The target was the flagellar protein FliT from Cohnella.

Target sequence: MNREQLLTEMLVLSKRVFELDFDRDEDLAELERIQQRQSDIRAIYDRLSSEDGQEPTQKLRDLAHEITGLETENVIRMQEFKSKLEQTRRDIQSAKRVKNVYENSYIQGFGYFIDSHK

Starting minibinder sequence: MKKESLLRLLKAFIENGVLSEEEAAEILAAFSGIADPEEAQELIKKQITIEKAIKKAGSEEAADEAEQ

Folding the sequences together gives this model.
């Protein structure tokens, strides 16, 4: 494979990642496979580039710019989903703290405590 | 979400620089009900270690492919 073919495949893979739904198990399995192939493409591309000291063609520059833009959008979508996961984690932890306060108050037998966290 | 899918997600987000290993361990612990955060962190490290070995082998195959 040459460098143009590698970046063309990278672009297709980045477009597919943009379409994935991180809530779906099947899409997460596909994400794992896509990222493995992207890693392999980067390794091949870097090796070919080190063997050829010539400057990239305009086609390679155009492909790289389009890939970079799409990868930026993919990272933004991942950051948004991370925030959703972190909010769910906080909700779970808050429920656990409320439960622990009630259990501690009951065991000690010293009256009612108000949980200021919730 | 299944535990296996969560691990795939967390690994993918670490690789993209979206999550740290510590952040991933906190999420795994909360979602899986693991009381010991060190246990969750060990699961994340184990998954990453296996992935690094797979990637190194794949990169060597990719290097051989490029030479053809």
């Amino acid at each position: 494979m040459n460098r143009e073919q590698l970046l063309t495949e990278m672009l297709v893979l980045s477009k597919r990642v943009f379409e994935l739904d991180f809530d779906r198990d099947e899409d997460l399995a596909e994400l794992e496979r896509i990222q493995q192939r992207q890693s392999d493409i980067r390794a091949i591309y870097d090796r070919l580039s080190s063997e050829d000291g010539q400057e990239p063609t305009q086609k390679l520059r155009d492909l790289a710019h389009e890939i970079t833009g799409l990868e930026t959008e993919n990272v933004i979508r991942m950051q948004e989903f991370k925030s959703k996961l972190e909010q769910t984690r906080r909700d779970i932890q808050s429920a656990k703290r409320v439960k622990n306060v009630y259990e501690n108050s009951y065991i000690q037998g010293f009256g009612y405590f108000i949980d200021s966290h919730k | 979400m299944k535990k296996e899918s969560l691990l795939r997600l967390l690994k993918a987000f670490i690789e993209n620089g979206v999550l740290s290993e510590e952040e991933a361990a906190e999420i795994l612990a909360a979602f899986s009900g693991i009381a010991d955060p060190e246990e969750a962190q060990e699961l994340i490290k184990k998954q990453i270690t296996i992935e690094k070995a797979i990637k190194k082998a794949g990169s060597e195959e990719a290097a051989d492919e490029a030479e053809q």

All structures and binding effects below were model predictions, and experiments might show otherwise.

The first mutant changed binder arginine 8 to lysine and alanine 30 to valine. Arg8, in helix 1, had touched target Ala29 and formed a salt bridge with target Glu32, while Ala30, in helix 2, had rested on target Arg89. Predicted binding was essentially unchanged, so the starting design remained the current lead. Lys8 kept the salt bridge but lost the alanine contact, and Val30 additionally reached target Ile92 and Gln93. The two effects may have been small or may have cancelled.

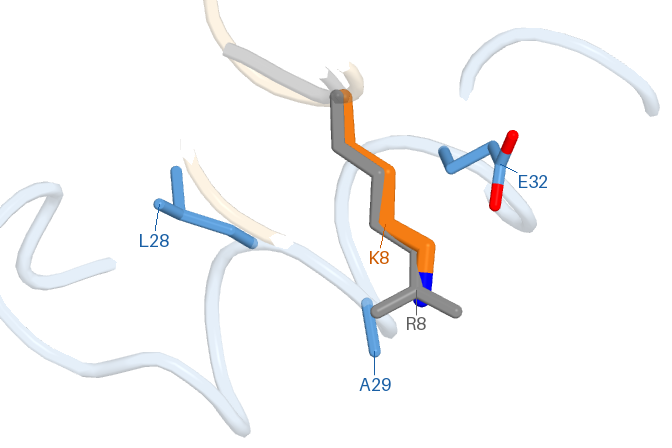
Arginine 8 to lysine near target Leu28, Ala29 and Glu32, with the old side chain gray, the new one orange and target residues blue. Here and below, any dashes link polar atoms that lie close in one sampled model; the text follows the consensus of the predictions, so the two can differ.

In helix 3, isoleucine 54 was mutated to arginine. Ile54 had only grazed target Gln36. The mutant was predicted to bind more strongly and became the current lead. Arg54 merely brushed target Glu32 and Gln36, so direct contacts did not explain the gain. A long, positive side chain plausibly suited this polar, acidic surface better than a hydrophobic one.

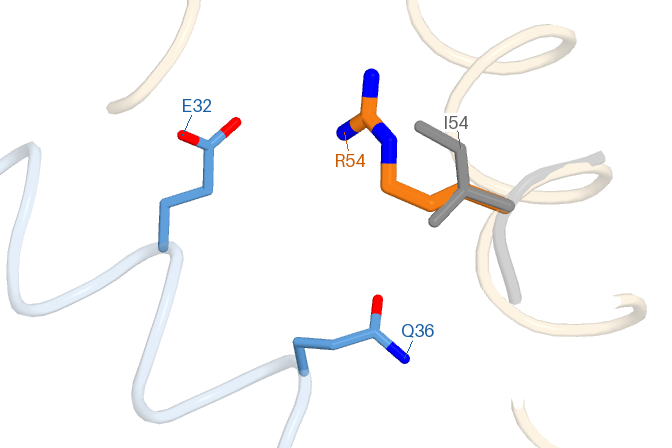
Isoleucine 54 to arginine, with target Glu32 and Gln36.

With Arg54 carried forward, alanine 12 to arginine was paired with alanine 30 to valine. Ala12, in helix 1, had sat against target Leu31, and Ala30 against target Arg89. Affinity was estimated to be close to that of the current lead, and neither mutation was kept. Arg12 added contact with target Glu32 and a hydrogen bond to target Gln35, and Val30 again reached target Ile92 and Gln93. Losses elsewhere, including binder Arg8's packing against target Glu32, may have offset these additions.

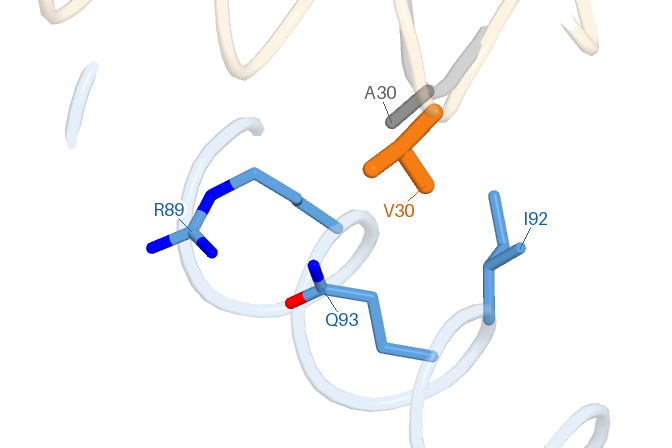
Alanine 30 to valine, with target Arg89, Ile92 and Gln93.

Valine 18, in the loop after helix 1, was mutated to phenylalanine. Val18 had nestled against target Met78, Gln79 and Lys82, with a backbone hydrogen bond to that lysine. The mutation severely compromised predicted affinity and was dropped. Phe18 kept the hydrogen bond and reached target Val75, but binder Phe13 lost target Phe22 and Phe81, and binder Ala12 lost target Leu31. The bulky ring seemed to pry helix 1 away from its hydrophobic seat.

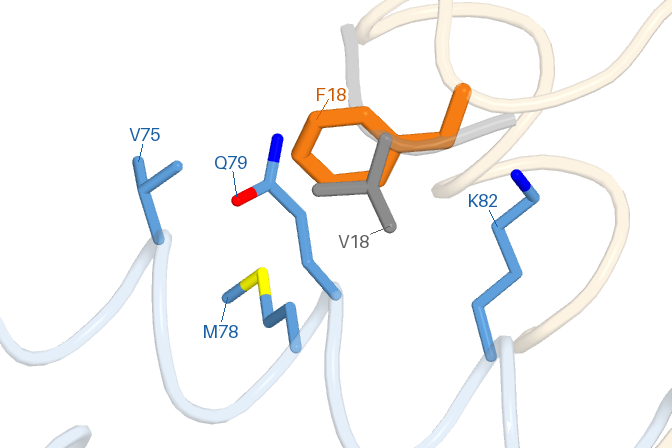
Valine 18 to phenylalanine, with target Val75, Met78, Gln79 and Lys82.

Valine 18 to aspartate altered the same contact with target Met78, Gln79 and Lys82. Modelled binding was greatly impaired, and the current lead stood. The mutant could not be placed reliably on the target. Aspartate is close to valine in size, but its charge was probably costly to bury. Together, the two substitutions suggested a need for a compact, nonpolar side chain.

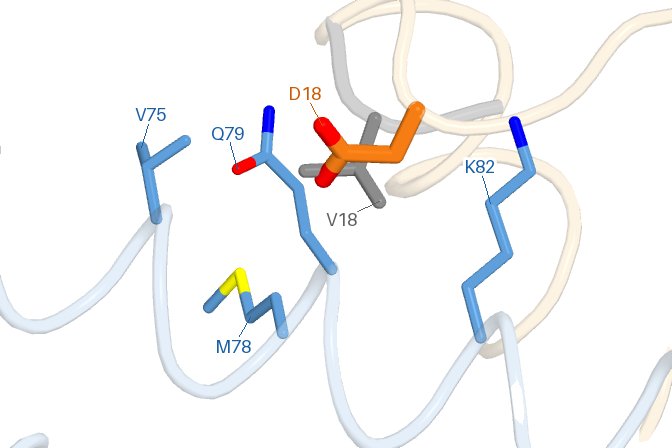
Valine 18 to aspartate, overlaid on the earlier design's pose, with target Val75, Met78, Gln79 and Lys82.

In helix 1, phenylalanine 13 was mutated to glutamate. Its ring had lain among target Phe22, Met78, Phe81 and Lys82. The mutant was expected to bind far less strongly and was discarded. The binder adopted a different pose, in which Glu13 made no lasting contact with the target. A carboxylate was presumably a poor substitute for a ring in this largely hydrophobic patch.

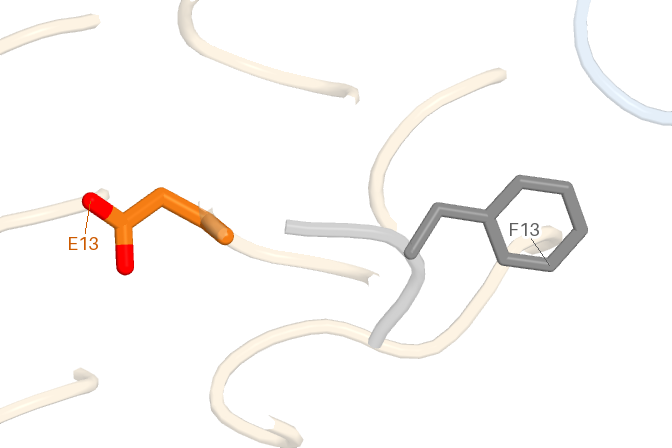
Phenylalanine 13 to glutamate, with the old binder overlaid on the new pose and no target residue close enough to draw.

Lysine 2 to arginine was combined with asparagine 16 to histidine. Lys2, in the N-terminal loop, had touched target Asp25, and Asn16, in helix 1, target Met78. Estimated affinity was lower than that of the current lead, so the pair was set aside. Arg2 nevertheless gained a salt bridge with target Asp25, and His16 gained hydrogen bonds to target Gln35 and Glu71. The contacts did not explain the decline, although new polar bonds do not always repay the cost of displacing water.

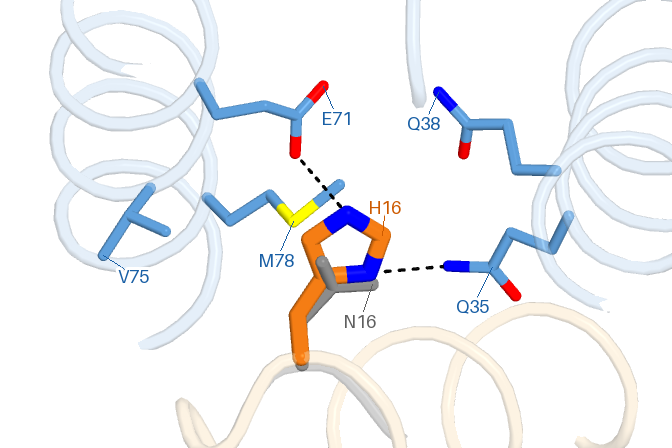
Asparagine 16 to histidine, with target Gln35, Gln38, Glu71, Val75 and Met78.

Glutamate 15 to alanine shortened a helix 1 residue that had only skimmed target Gln35. The mutation spared predicted affinity but was not adopted. Ala15 had no consistent target partner. Elsewhere, binder Glu51 no longer lay near the like charge of target Glu32, and binder Lys55 lost target Ser39. The glutamate at position 15 appeared to contribute little.

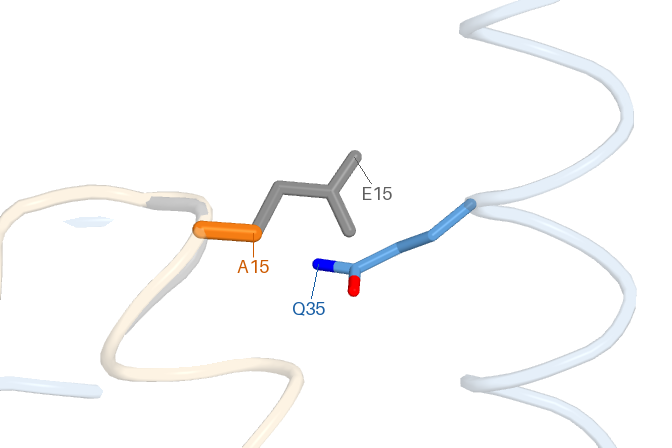
Glutamate 15 to alanine, with target Gln35.

In helix 2, glutamate 23 was mutated to tyrosine. Glu23 had formed a salt bridge with target Lys82 while sitting near the like-charged target Glu86. Computed binding was impaired, and the glutamate stayed. Tyr23 leaned on both residues and hydrogen-bonded to target Glu86, while binder Glu26 gained a salt bridge with target Arg89. The original charge pair was apparently worth more than these gains and the relief of repulsion.

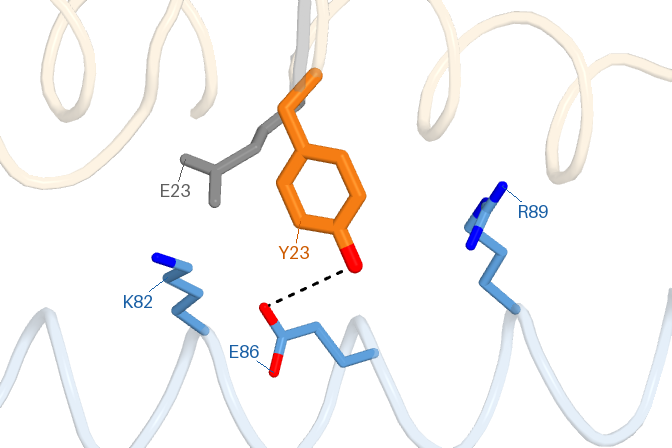
Glutamate 23 to tyrosine, with target Lys82, Glu86 and Arg89.

Phenylalanine 13 to valine placed a smaller nonpolar residue where the ring had met target Phe22, Met78, Phe81 and Lys82. The mutant was predicted to bind much more weakly and was rejected. No dependable bound arrangement emerged. Taken with the glutamate result, this implied that nonpolar character alone was insufficient, and that the patch needed the ring's size or flat shape.

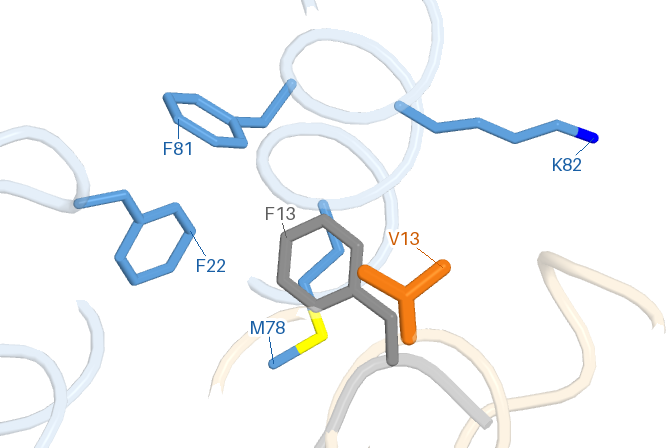
Phenylalanine 13 to valine, with target Phe22, Met78, Phe81 and Lys82.

One turn earlier in helix 1, leucine 9 was mutated to aspartate. Leu9 had been tucked against target Leu28 and Phe81. Affinity was estimated to be far below that of the current lead, which was retained. The binder's position on the target became uncertain. A short, charged side chain probably both removed hydrophobic packing and resisted burial.

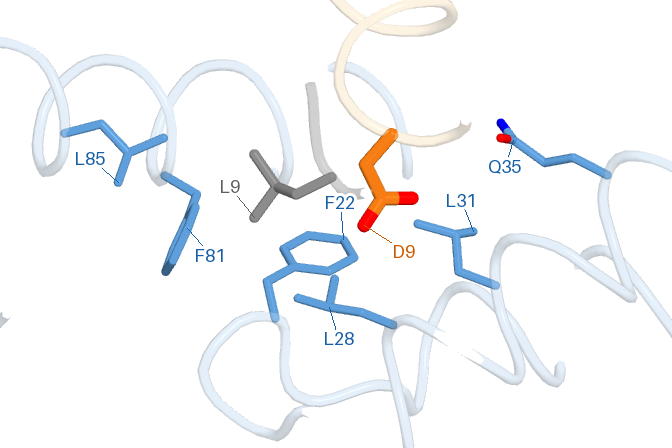
Leucine 9 to aspartate, overlaid on the earlier design's pose, with target Phe22, Leu28, Leu31, Gln35, Phe81 and Leu85.

Serine 5 to asparagine came together with alanine 30 to glycine. Ser5, in helix 1, had hydrogen-bonded to target Asp25, and Ala30 had touched target Arg89. The pair sharply reduced modelled affinity and was dropped. Asn5 preserved the hydrogen bond, whereas Gly30 made only glancing contact with target Arg89 and Ile92. Glycine may have weakened both the packing and helix 2 itself, but neither mutation was tested alone.

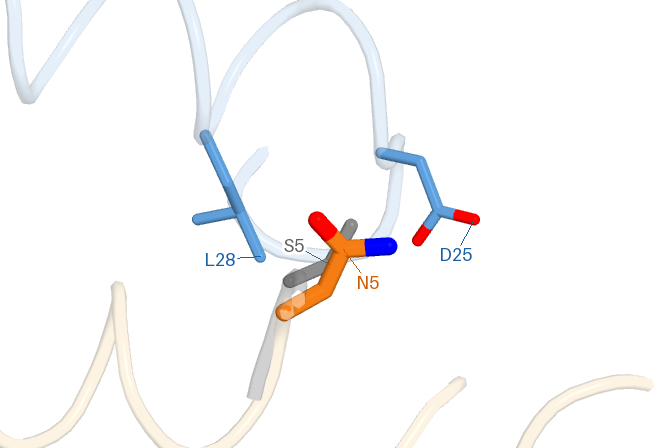
Serine 5 to asparagine, with target Asp25 and Leu28.

The next mutant changed methionine 1 to isoleucine and lysine 55 to methionine. The N-terminal Met1 had rested on target Leu28, and Lys55, in helix 3, on target Ser39. Predicted binding was impaired, and neither mutation was kept. Ile1 scarcely reached target Asp25 and Leu28, while Met55 shifted to target Gln36. Looser N-terminal packing or the loss of a positive charge near an acidic surface could have been responsible.

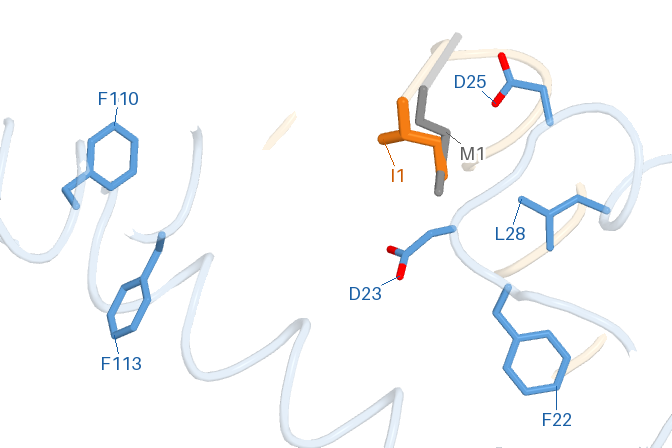
Methionine 1 to isoleucine, with target Phe22, Asp23, Asp25, Leu28, Phe110 and Phe113.

Arginine 8 to tyrosine replaced the helix 1 residue that had touched target Ala29 and paired with target Glu32. The mutant was expected to bind about as strongly as the current lead, which stayed in place. Tyr8 gave up the salt bridge but lay across target Leu28, Ala29 and Glu32. Binder Lys2 also gained a backbone hydrogen bond with target Asp25, and binder Ser5 reached target Leu28. These contacts seemed to compensate for the missing charge pair.

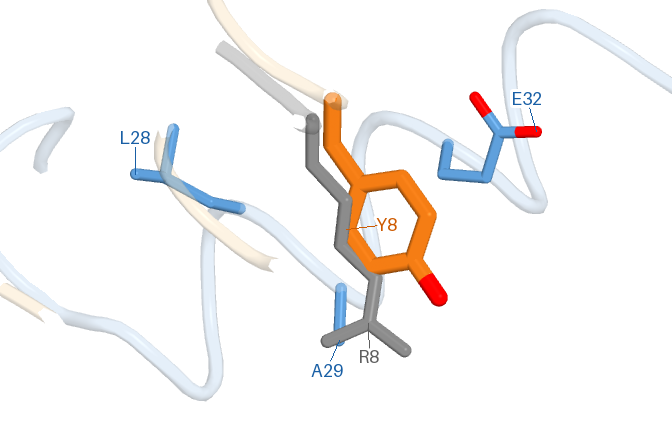
Arginine 8 to tyrosine, with target Leu28, Ala29 and Glu32.

In helix 2, alanine 30 to valine was combined with phenylalanine 31 to leucine. Ala30 had touched target Arg89, and Phe31 target Leu85, Thr88, Arg89 and Phe113. The pair boosted predicted affinity, and this mutant became the current lead. Val30 spanned target Arg89, Ile92 and Gln93, while Leu31 kept only target Thr88 and Arg89. In helix 3, binder Arg54 now hydrogen-bonded to the backbone of target Gln36 and formed a salt bridge with target Asp40. Binder Ala62 also reached target Ala43, and binder Glu51 was no longer close to target Glu32. The smaller leucine may have let the binder settle differently. Val30 had brought no gain in two earlier pairings, but Leu31 was never tried alone, so the credit went to the combination.

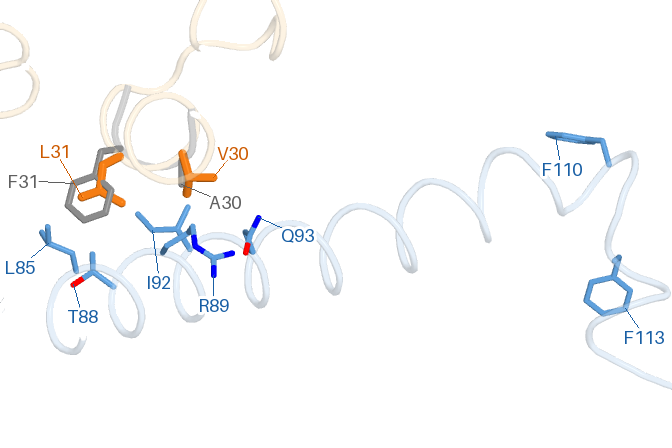
Phenylalanine 31 to leucine and alanine 30 to valine, with target Leu85, Thr88, Arg89, Ile92, Gln93, Phe110 and Phe113.

On that background, alanine 12 to serine was paired with lysine 55 to histidine. Ala12 had sat against target Leu31, and Lys55 had lightly touched target Ser39. Estimated affinity fell below that of the current lead, and the pair was discarded. Ser12 kept its leucine contact and hydrogen-bonded to target Gln35, while His55 grazed target Gln36 and Ser39. However, binder Arg54 lost its hydrogen bond and salt bridge, and binder Ala62 lost target Ala43. This loosening of helix 3 was the likely cost, whichever mutation caused it.

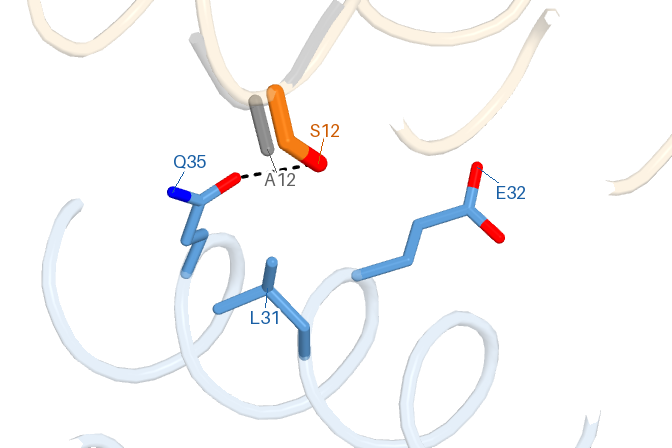
Alanine 12 to serine, with target Leu31, Glu32 and Gln35.

Glutamate 42 to arginine reversed the charge of a helix 3 residue that had made no persistent target contact. Computed binding was about the same, and the current lead was kept. Arg42 found no stable partner either, which probably explained why the reversal mattered so little.

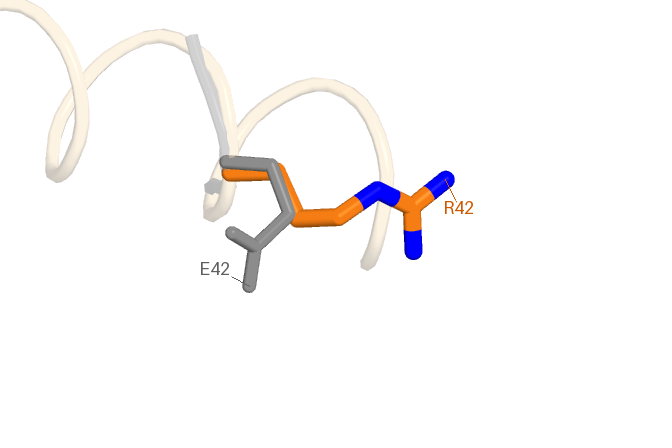
Glutamate 42 to arginine, with no target residue close enough to draw.

Arginine 54 was then mutated to leucine. Arg54 had lain along target Gln36, bonding to its backbone and pairing with target Asp40. The mutant was predicted to bind less strongly and was not adopted. Leu54 made no sustained target contact, binder Ala62 lost target Ala43 and Ile44, and binder Ala66 lost target Arg47. Arginine had now outperformed both isoleucine and leucine, suggesting that its charged tip helped hold helix 3 against the target.

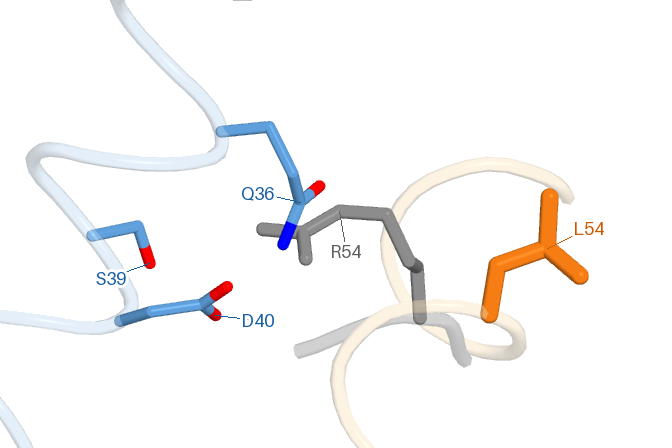
Arginine 54 to leucine, with target Gln36, Ser39 and Asp40.

The best design overall carried alanine 30 to valine, phenylalanine 31 to leucine and isoleucine 54 to arginine. Its predicted binding was far better than that of the starting design, and its interface was modelled with confidence.

Final sequence: MKKESLLRLLKAFIENGVLSEEEAAEILAVLSGIADPEEAQELIKKQITIEKARKKAGSEEAADEAEQ

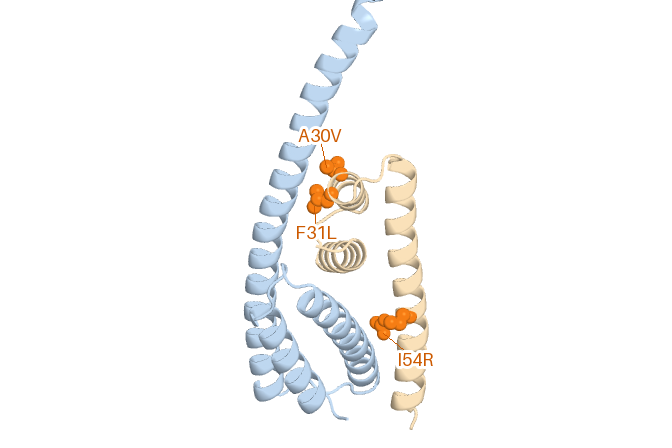
The whole final complex, with the target pale blue, the binder pale orange and side chains that differ from the start as orange spheres.

Overall, the predictions favored a hydrophobic center of binder Leu9, Phe13 and Val18 against target Phe22, Leu28, Met78 and Phe81. That meant a nonpolar side chain at position 9, a large ring at 13 and a compact nonpolar group at 18. Around this center, they favored binder Glu23 opposite target Lys82, binder Arg54 opposite target Gln36 and Asp40, and the binder pair Val30 and Leu31 along the target helix from Thr88 to Gln93. Binder positions 8, 15 and 42 tolerated the substitutions tried.

The predictions argued against placing acidic residues in the center, shrinking position 13, enlarging position 18 or removing the charges at 23 and 54. Asparagine at 5 together with glycine at 30 was also strongly disfavored. Extra hydrogen bonds at the rim did not reliably raise predicted affinity, particularly when existing contacts were lost along the way.